# A nanobody against the spore protein Tlp

The target is the small acid-soluble spore protein Tlp from Paenibacillaceae.

Target sequence: MAKPDNRADNAEKIQNAIDNTRDNIQATNDYLDEHADEINGEELHNLKHKNEKRKRAIEGFEAEYQDEKNQ

Starting nanobody, numbered sequentially along the chain: QVQLQESGGGLVQAGGSLRLSCAASGRTFSIYAIGWFRQAPGKEREFVATITPSRGTTYYTDSVKGRFTISRDNAKNTVYLQMNSLKPDDTAVYYCAAGDYEGGDPSRMAPDAYWGQGTQVTVSS

Computed backbone of the complex, before any changes:
Amino acid sequence: MAKPDNRADNAEKIQNAIDNTRDNIQATNDYLDEHADEINGEELHNLKHKNEKRKRAIEGFEAEYQDEKNQ
Amino acid sequence: QVQLQESGGGLVQAGGSLRLSCAASGRTFSIYAIGWFRQAPGKEREFVATITPSRGTTYYTDSVKGRFTISRDNAKNTVYLQMNSLKPDDTAVYYCAAGDYEGGDPSRMAPDAYWGQGTQVTVSS
């Protein structure tokens, strides 16, 4: 009986989540760099906080990815 | 805050083409994934296409692959959906959305995403 190949599909979905979240981090960092003179402290804090949450999400995705690869 | 305005909808015969535009306000447009979703009467809103803000990675629902192209122009704060080879099944209100993906899934926007008002696309047989 052939096992479903859903582990490869799941690993690809997790890799996409990692890549997409990194994309958001990079876009936000580029925005902060480009608009440094225009950004007030509240906006700066909020965007950095968003990036910290994204970094933690990536750590979770990376752990999930390793679980999928180890089959 | 981002405000989104779709345009370019209308009536077109099957096999025809339309180009939708999503114009965004504010300089924070560049930090968000942008996507197109559609909702036909009596149906749930469904994913059509999305594009990431930095690398421009694109995702499409299967039924539109090869026919629709999403593109992004950050200098104009605008995202486009070029729709070719239109079918009656493509008839829907098309919504633009800006935000993060939910759980990194490019077919789903996070609950705090910004949405436009929608533009009607009608494809006659």
């Amino acid at each position: 009986m052939a096992k479903p190949d859903n582990r490869a599909d799941n690993a690809e979905k997790i890799q996409n989540a990692i890549d997409n979240t990194r994309d958001n981090i990079q876009a936000t960092n580029d925005y902060l760099d480009e608009h440094a003179d225009e950004i007030n402290g509240e906006e700066l804090h909020n965007l950095k906080h968003k990036n910290e949450k994204r970094k933690r999400a990536i750590e979770g995705f990376e752990a999930e990815y390793q679980d999928e690869k180890n089959q | 805050q981002v405000q989104l305005q779709e345009s370019g909808g209308g009536l077109v015969q099957a096999g025809g083409s339309l180009r939708l535009s999503c114009a965004a306000s504010g300089r924070t447009f560049s930090i968000y994934a942008i996507g197109w979703f559609r909702q036909a009467p009596g149906k749930e809103r469904e994913f059509v296409a999305t594009i990431t803000p930095s690398r421009g990675t694109t995702y499409y629902t299967d039924s539109v692959k090869g026919r629709f192209t999403i593109s992004r122009d950050n200098a104009k704060n605008t995202v486009y959906l070029q729709m070719n080879s239109l079918k009656p099944d493509d008839t829907a209100v098309y919504y633009c959305a800006a935000g993060d993906y939910e759980g990194g899934d490019p077919s789903r926007m996070a609950p705090d995403a910004y949405w436009g008002q929608g533009t009607q696309v009608t494809v006659s047989s």

All structures and binding changes described here are computer predictions, not laboratory measurements.

## CDR1 beside the target's Tyr31

The first step puts arginine in place of the binder's Thr28, a CDR1 residue that rests against the target's Tyr31. The design ranks higher and becomes the incumbent, the best design so far, on which further steps build. Arg28 keeps the Tyr31 contact and reaches the target's Glu43 to form a salt bridge, while the binder's Ile31 loses touch with the target's Thr28. The gain probably comes from a long, positive side chain meeting an acid that threonine cannot reach.

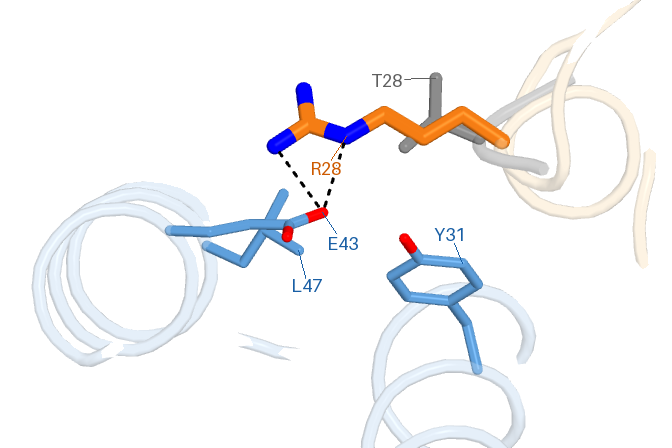
Arginine (orange) in place of the binder's Thr28 (gray), with the target's Tyr31, Glu43 and Leu47 in blue. Each close-up shows one of several predicted models, with close polar atoms joined by dashes; the discussion ignores those that don't recur across predictions.

## CDR3 near the target's Asn20

Next comes leucine in place of the binder's Tyr101, which lies against the target's Asn20. This variant outperforms the incumbent in silico and takes over, carrying Arg28 with it. Leu101 touches the same asparagine, so the contacts do not explain the gain. A smaller nonpolar side chain may simply fit there more comfortably than an aromatic ring.

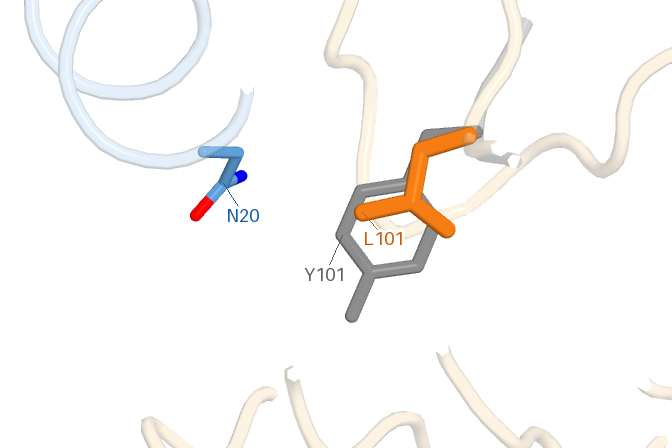
Leucine in place of the binder's Tyr101, beside the target's Asn20.

The binder's Gly103 only grazes the target's Ala17 and Phe61. With lysine in place of Gly103, the ranking is essentially unchanged, and the incumbent stays. Lysine brushes the same residues just as lightly, although the binder's Arg28 picks up a contact with the target's Leu47. The added charge appears to find no partner.

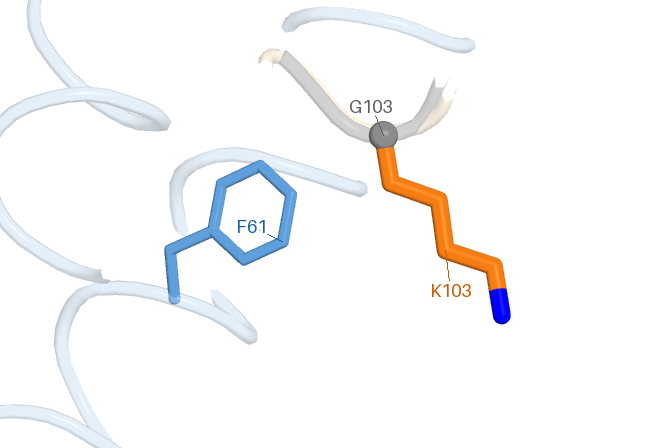
Lysine in place of the binder's Gly103, with the target's Phe61.

## CDR2 and CDR3 along the target's helical face

In CDR2, the binder's Pro53 sits against the target's Asp23 and Ala27. Leucine in place of Pro53 ranks far lower. The leucine makes no lasting contact, and its neighbors suffer too: the binder's Thr52 no longer nestles against Asp23, nor Ser54 against Asp23 and Gln26. Proline is compact and restricts the backbone, so it likely holds this loop in a shape that fits the helix.

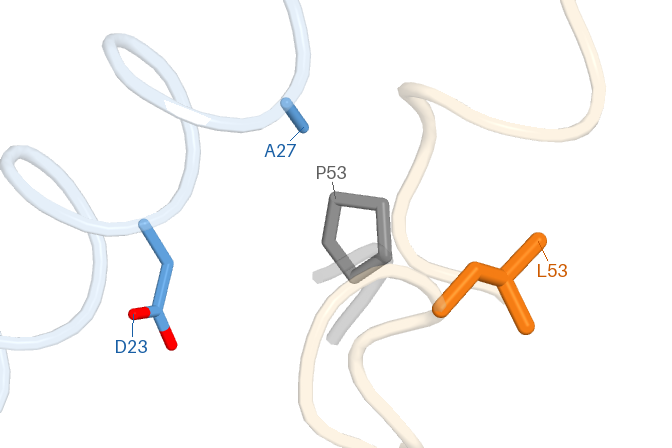
Leucine in place of the binder's Pro53, with the target's Asp23 and Ala27.

Back in CDR3, the binder's Gly104 hydrogen-bonds through its backbone to the target's Asn20. Phenylalanine in place of Gly104 underperforms by a wide margin in silico. The ring does find the target's Ala17, Thr21 and Phe61, but the backbone bond disappears. The binder's Tyr59 also loses its contact with the target's Asn16, and Leu101 its contact with Asn20. Making room for the ring probably displaces the loop, showing how new hydrophobic contacts can cost more than they bring.

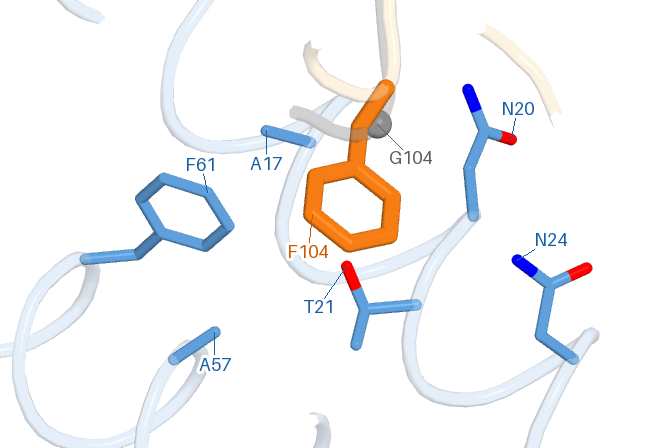
Phenylalanine in place of the binder's Gly104, among the target's Ala17, Asn20, Thr21, Asn24, Ala57 and Phe61.

The following step tries asparagine in place of the binder's Gly103, at the fringe of the target's Ala17 and Phe61. It ranks level with the incumbent and is not kept. Asparagine, like lysine, only skims those residues. This position seems to have room for a polar side chain but little for it to do.

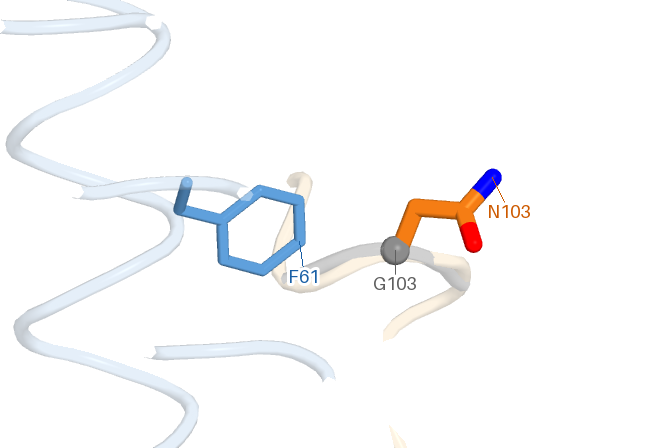
Asparagine in place of the binder's Gly103, with the target's Phe61.

The binder's Thr52 in CDR2 sits against the target's Asp23 and hydrogen-bonds to it. With arginine in place of Thr52, the design ranks much lower. The prediction no longer settles on a reliable binding arrangement, so no new contacts can be read from it. Arginine might look like a natural partner for aspartate, but it is probably too long for a site that a short side chain already spans.

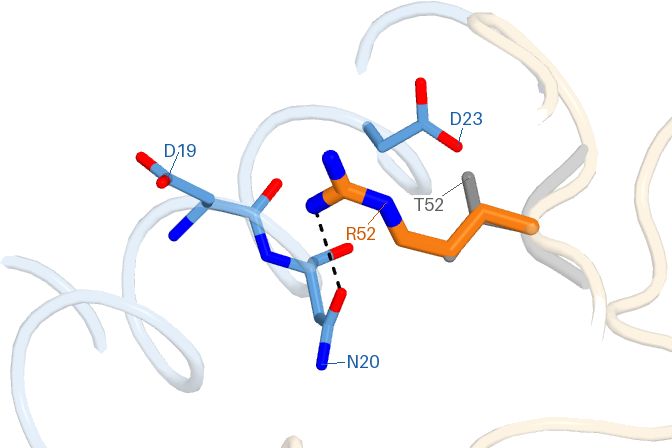
Arginine in place of the binder's Thr52, with the target's Asp19, Asn20 and Asp23.

Isoleucine in place of the binder's Leu101 alters the CDR3 side chain that leans on the target's Asn20. The variant underperforms the incumbent in silico. Isoleucine still touches Asn20, so the contacts offer no explanation. The two residues are isomers, and branching closer to the backbone may suit this loop less well.

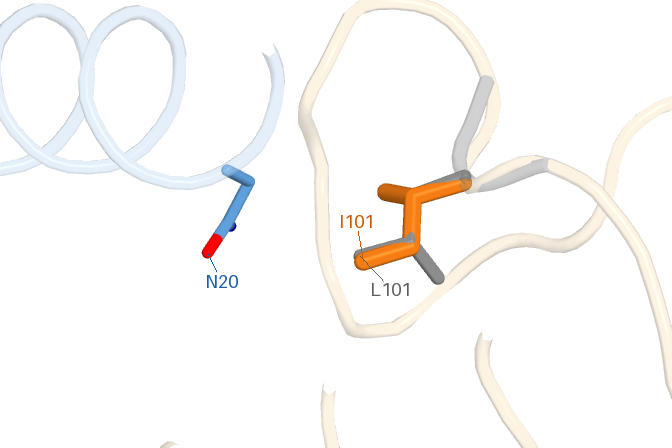
Isoleucine in place of the binder's Leu101, beside the target's Asn20.

## The CDR1 arginines and the target's Glu43

The binder's Arg27 lies against the target's Tyr31 and His35, hydrogen-bonds to Tyr31 and the backbone of Glu38, and forms a salt bridge with Glu43. Valine in place of Arg27 ranks lower. It keeps none of these interactions reliably, presumably because a short, uncharged side chain has neither the reach nor the hydrogen-bond donors that this patch calls for.

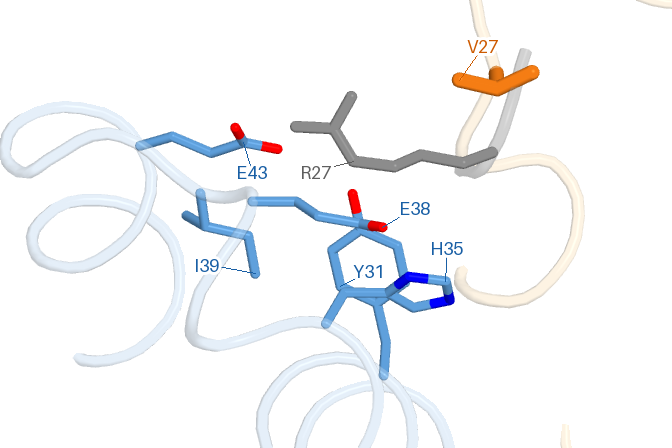
Valine in place of the binder's Arg27, with the target's Tyr31, His35, Glu38, Ile39 and Glu43.

Next door, the binder's Arg28 touches the target's Tyr31 and pairs with Glu43. Lysine in place of Arg28 ranks neither higher nor lower to any real degree, so arginine stays. Lys28 preserves both the tyrosine contact and the salt bridge. Set beside the original threonine, this suggests that length and positive charge matter here more than the particular charged group.

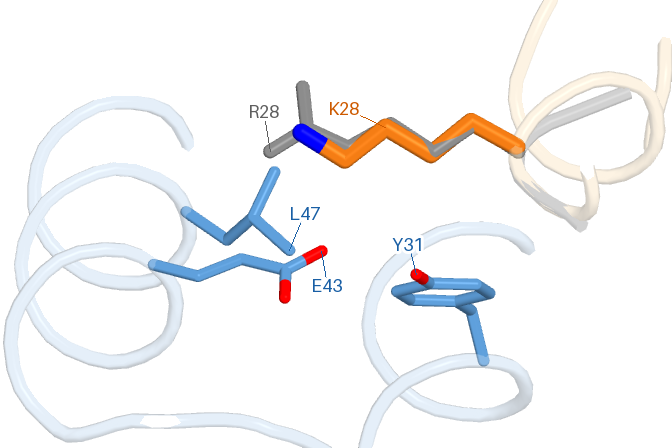
Lysine in place of the binder's Arg28, with the target's Tyr31, Glu43 and Leu47.

## CDR2 from the target's Asn16 to Ala27

The binder's Tyr59 lies across the target's Asn16 and Asn20 and hydrogen-bonds to the latter. Asparagine in place of Tyr59 yields a design that ranks lower. Asn59 has no persistent contact with the target. Although asparagine can form hydrogen bonds, it is probably too short to make one from here, and it lacks the ring's broad surface.

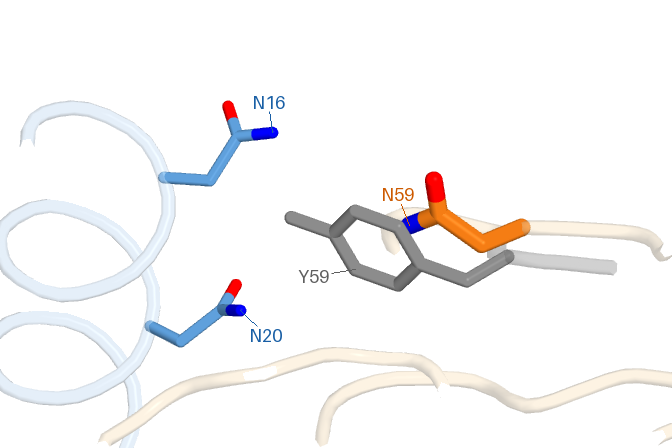
Asparagine in place of the binder's Tyr59, with the target's Asn16 and Asn20.

Serine in place of the binder's Thr52 removes a methyl group from a residue that touches and hydrogen-bonds to the target's Asp23. In silico, the substitution underperforms. Serine retains both interactions, so the cause is not evident from the contacts. The methyl may steady the hydroxyl or support the loop, and together with the arginine result this points to a narrow size preference.

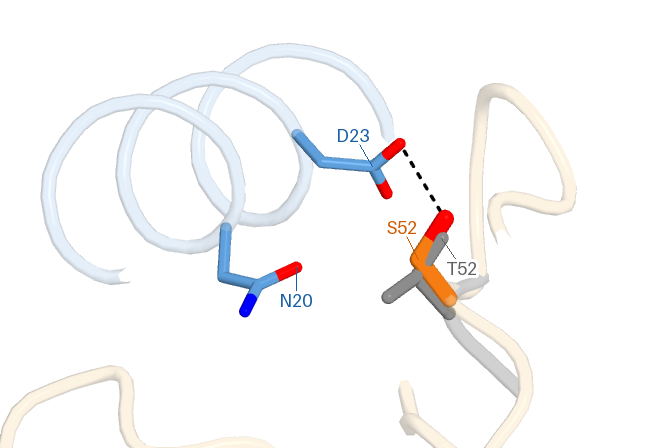
Serine in place of the binder's Thr52, with the target's Asn20 and Asp23.

Another step puts aspartate in place of the binder's Tyr59, the ring that covers the target's Asn16 and Asn20. It ranks below the incumbent. Asp59 fails to stay in contact with the target, just as Asn59 does. Since the neutral and charged replacements both fall behind, lost reach and surface are a likelier cause than charge.

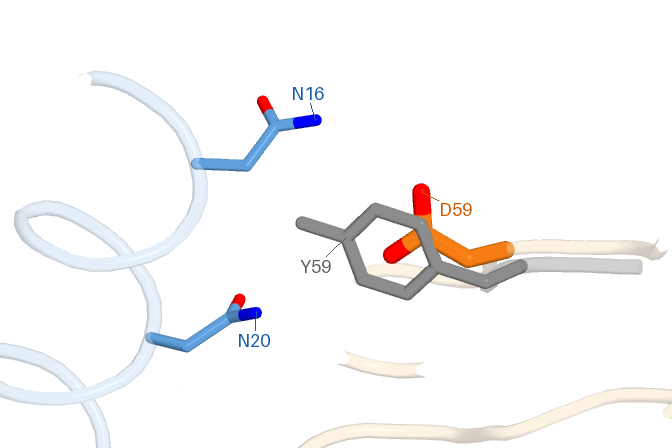
Aspartate in place of the binder's Tyr59, with the target's Asn16 and Asn20.

The binder's Arg55 engages the target's Asp23 through a backbone hydrogen bond. Tyrosine in place of Arg55 performs on a par with the incumbent and is not carried forward. The backbone bond survives, and the tyrosine adds contacts with the target's Asp23 and Gln26 to no clear benefit. The useful interaction here seems to belong to the main chain, which both residues supply.

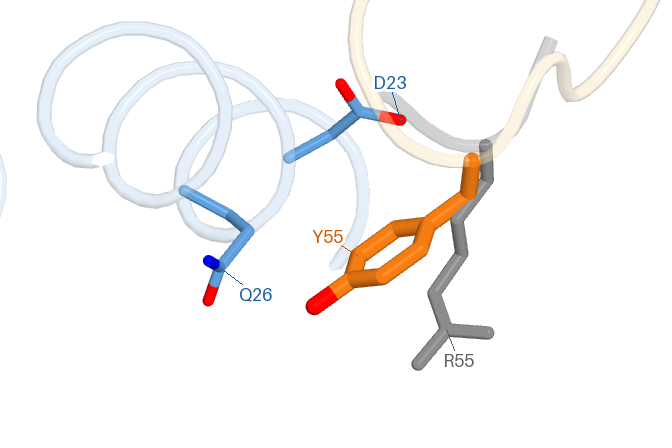
Tyrosine in place of the binder's Arg55, with the target's Asp23 and Gln26.

The binder's Ser54 also makes a backbone hydrogen bond to the target's Asp23, and fits against Asp23, Gln26 and Ala27. With valine in place of Ser54, the design ranks lower. Valine keeps all of these interactions, and the binder's Ile31 and Arg55 gain contacts with the target's Ala27 and Asp23, respectively. However, the binder's Thr52 loses its hold on Asp23, hydrogen bond included. The bulkier residue likely shifts the loop, so the damage appears at a neighbor.

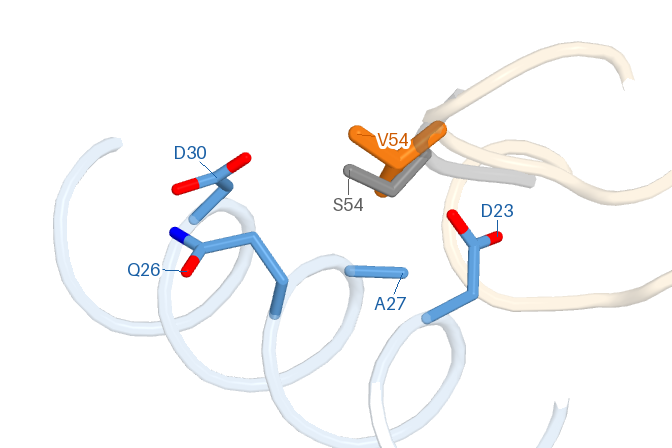
Valine in place of the binder's Ser54, with the target's Asp23, Gln26, Ala27 and Asp30.

## Side chains in CDR3 and CDR1

Serine in place of the binder's Leu101 puts a small polar residue where leucine meets the target's Asn20. The result underperforms in silico. Ser101 no longer touches the target consistently, probably because it is too short. With tyrosine and isoleucine also behind leucine, the position appears sensitive to both size and shape.

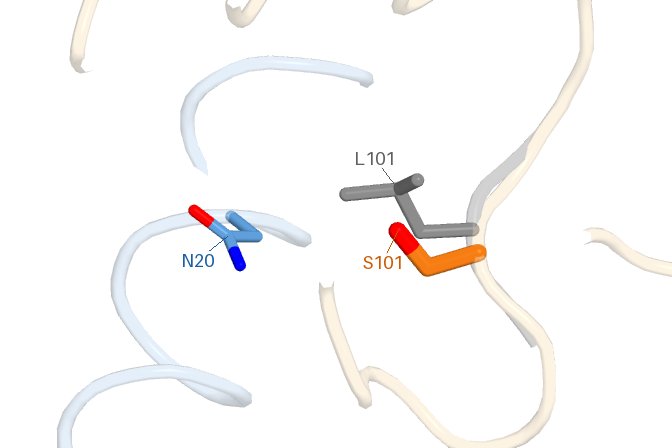
Serine in place of the binder's Leu101, beside the target's Asn20.

The binder's Ile34 in CDR1 has no regular contact with the target. Methionine in place of Ile34 ranks higher and becomes the incumbent. Met34 does not engage the target either, so the contacts leave this gain unexplained. This position usually points into a nanobody's core, where a more flexible side chain might help seat the loops.

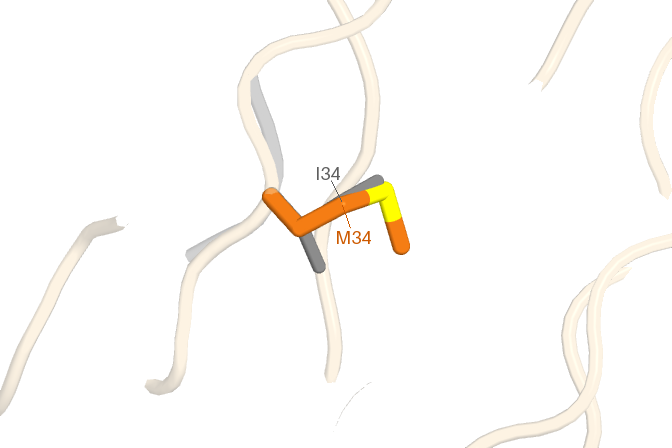
Methionine in place of the binder's Ile34, with no target residue close enough to be drawn.

## The whole interface

The best design overall carries Arg28, Met34 and Leu101. It ranks far higher than the starting nanobody, and its interface is predicted with confidence.

Final sequence: QVQLQESGGGLVQAGGSLRLSCAASGRRFSIYAMGWFRQAPGKEREFVATITPSRGTTYYTDSVKGRFTISRDNAKNTVYLQMNSLKPDDTAVYYCAAGDLEGGDPSRMAPDAYWGQGTQVTVSS

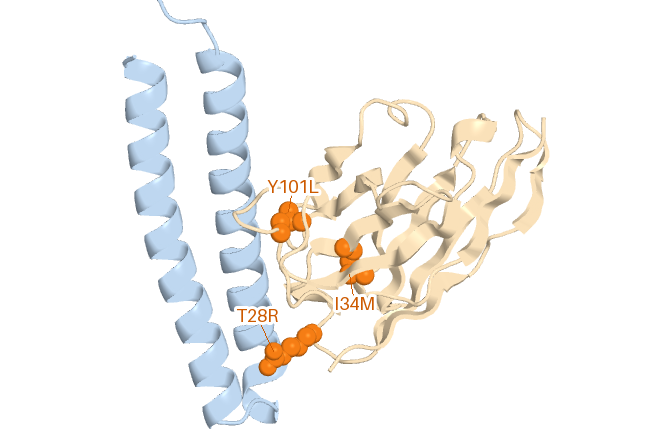
The final complex, with the target in pale blue, the binder in pale orange and the side chains that differ from the start as orange spheres.

Around the target's Tyr31 and Glu43, the predictions favor long, positive side chains in CDR1: arginine at binder position 27, and arginine or lysine at 28. Around the target's Asp23, Gln26 and Ala27, they favor a compact CDR2 with Thr52, Pro53 and Ser54, while position 55 accepts either arginine or tyrosine.

At the target's Asn20, the preferred binder residues are Tyr59 for its ring and hydrogen bond, Leu101 for its apparent fit, and Gly104 for its backbone bond. The binder's Asp100 forms predicted salt bridges with the target's Lys50 and Arg54 and a hydrogen bond to Asn24, though no step tests its importance. Away from the main contacts, methionine is favored over isoleucine at binder position 34, and position 103 tolerates lysine or asparagine without gain.

The predictions argue against adding bulk at binder positions 52, 53 and 104 above all, and also at 54. They likewise disfavor short side chains at 27, 59 and 101, and even the conservative substitutions of serine at 52 and isoleucine at 101. Extra contacts alone do not ensure stronger predicted binding, least of all when they come at the expense of the hydrogen bonds to the target's Asn20 and Asp23.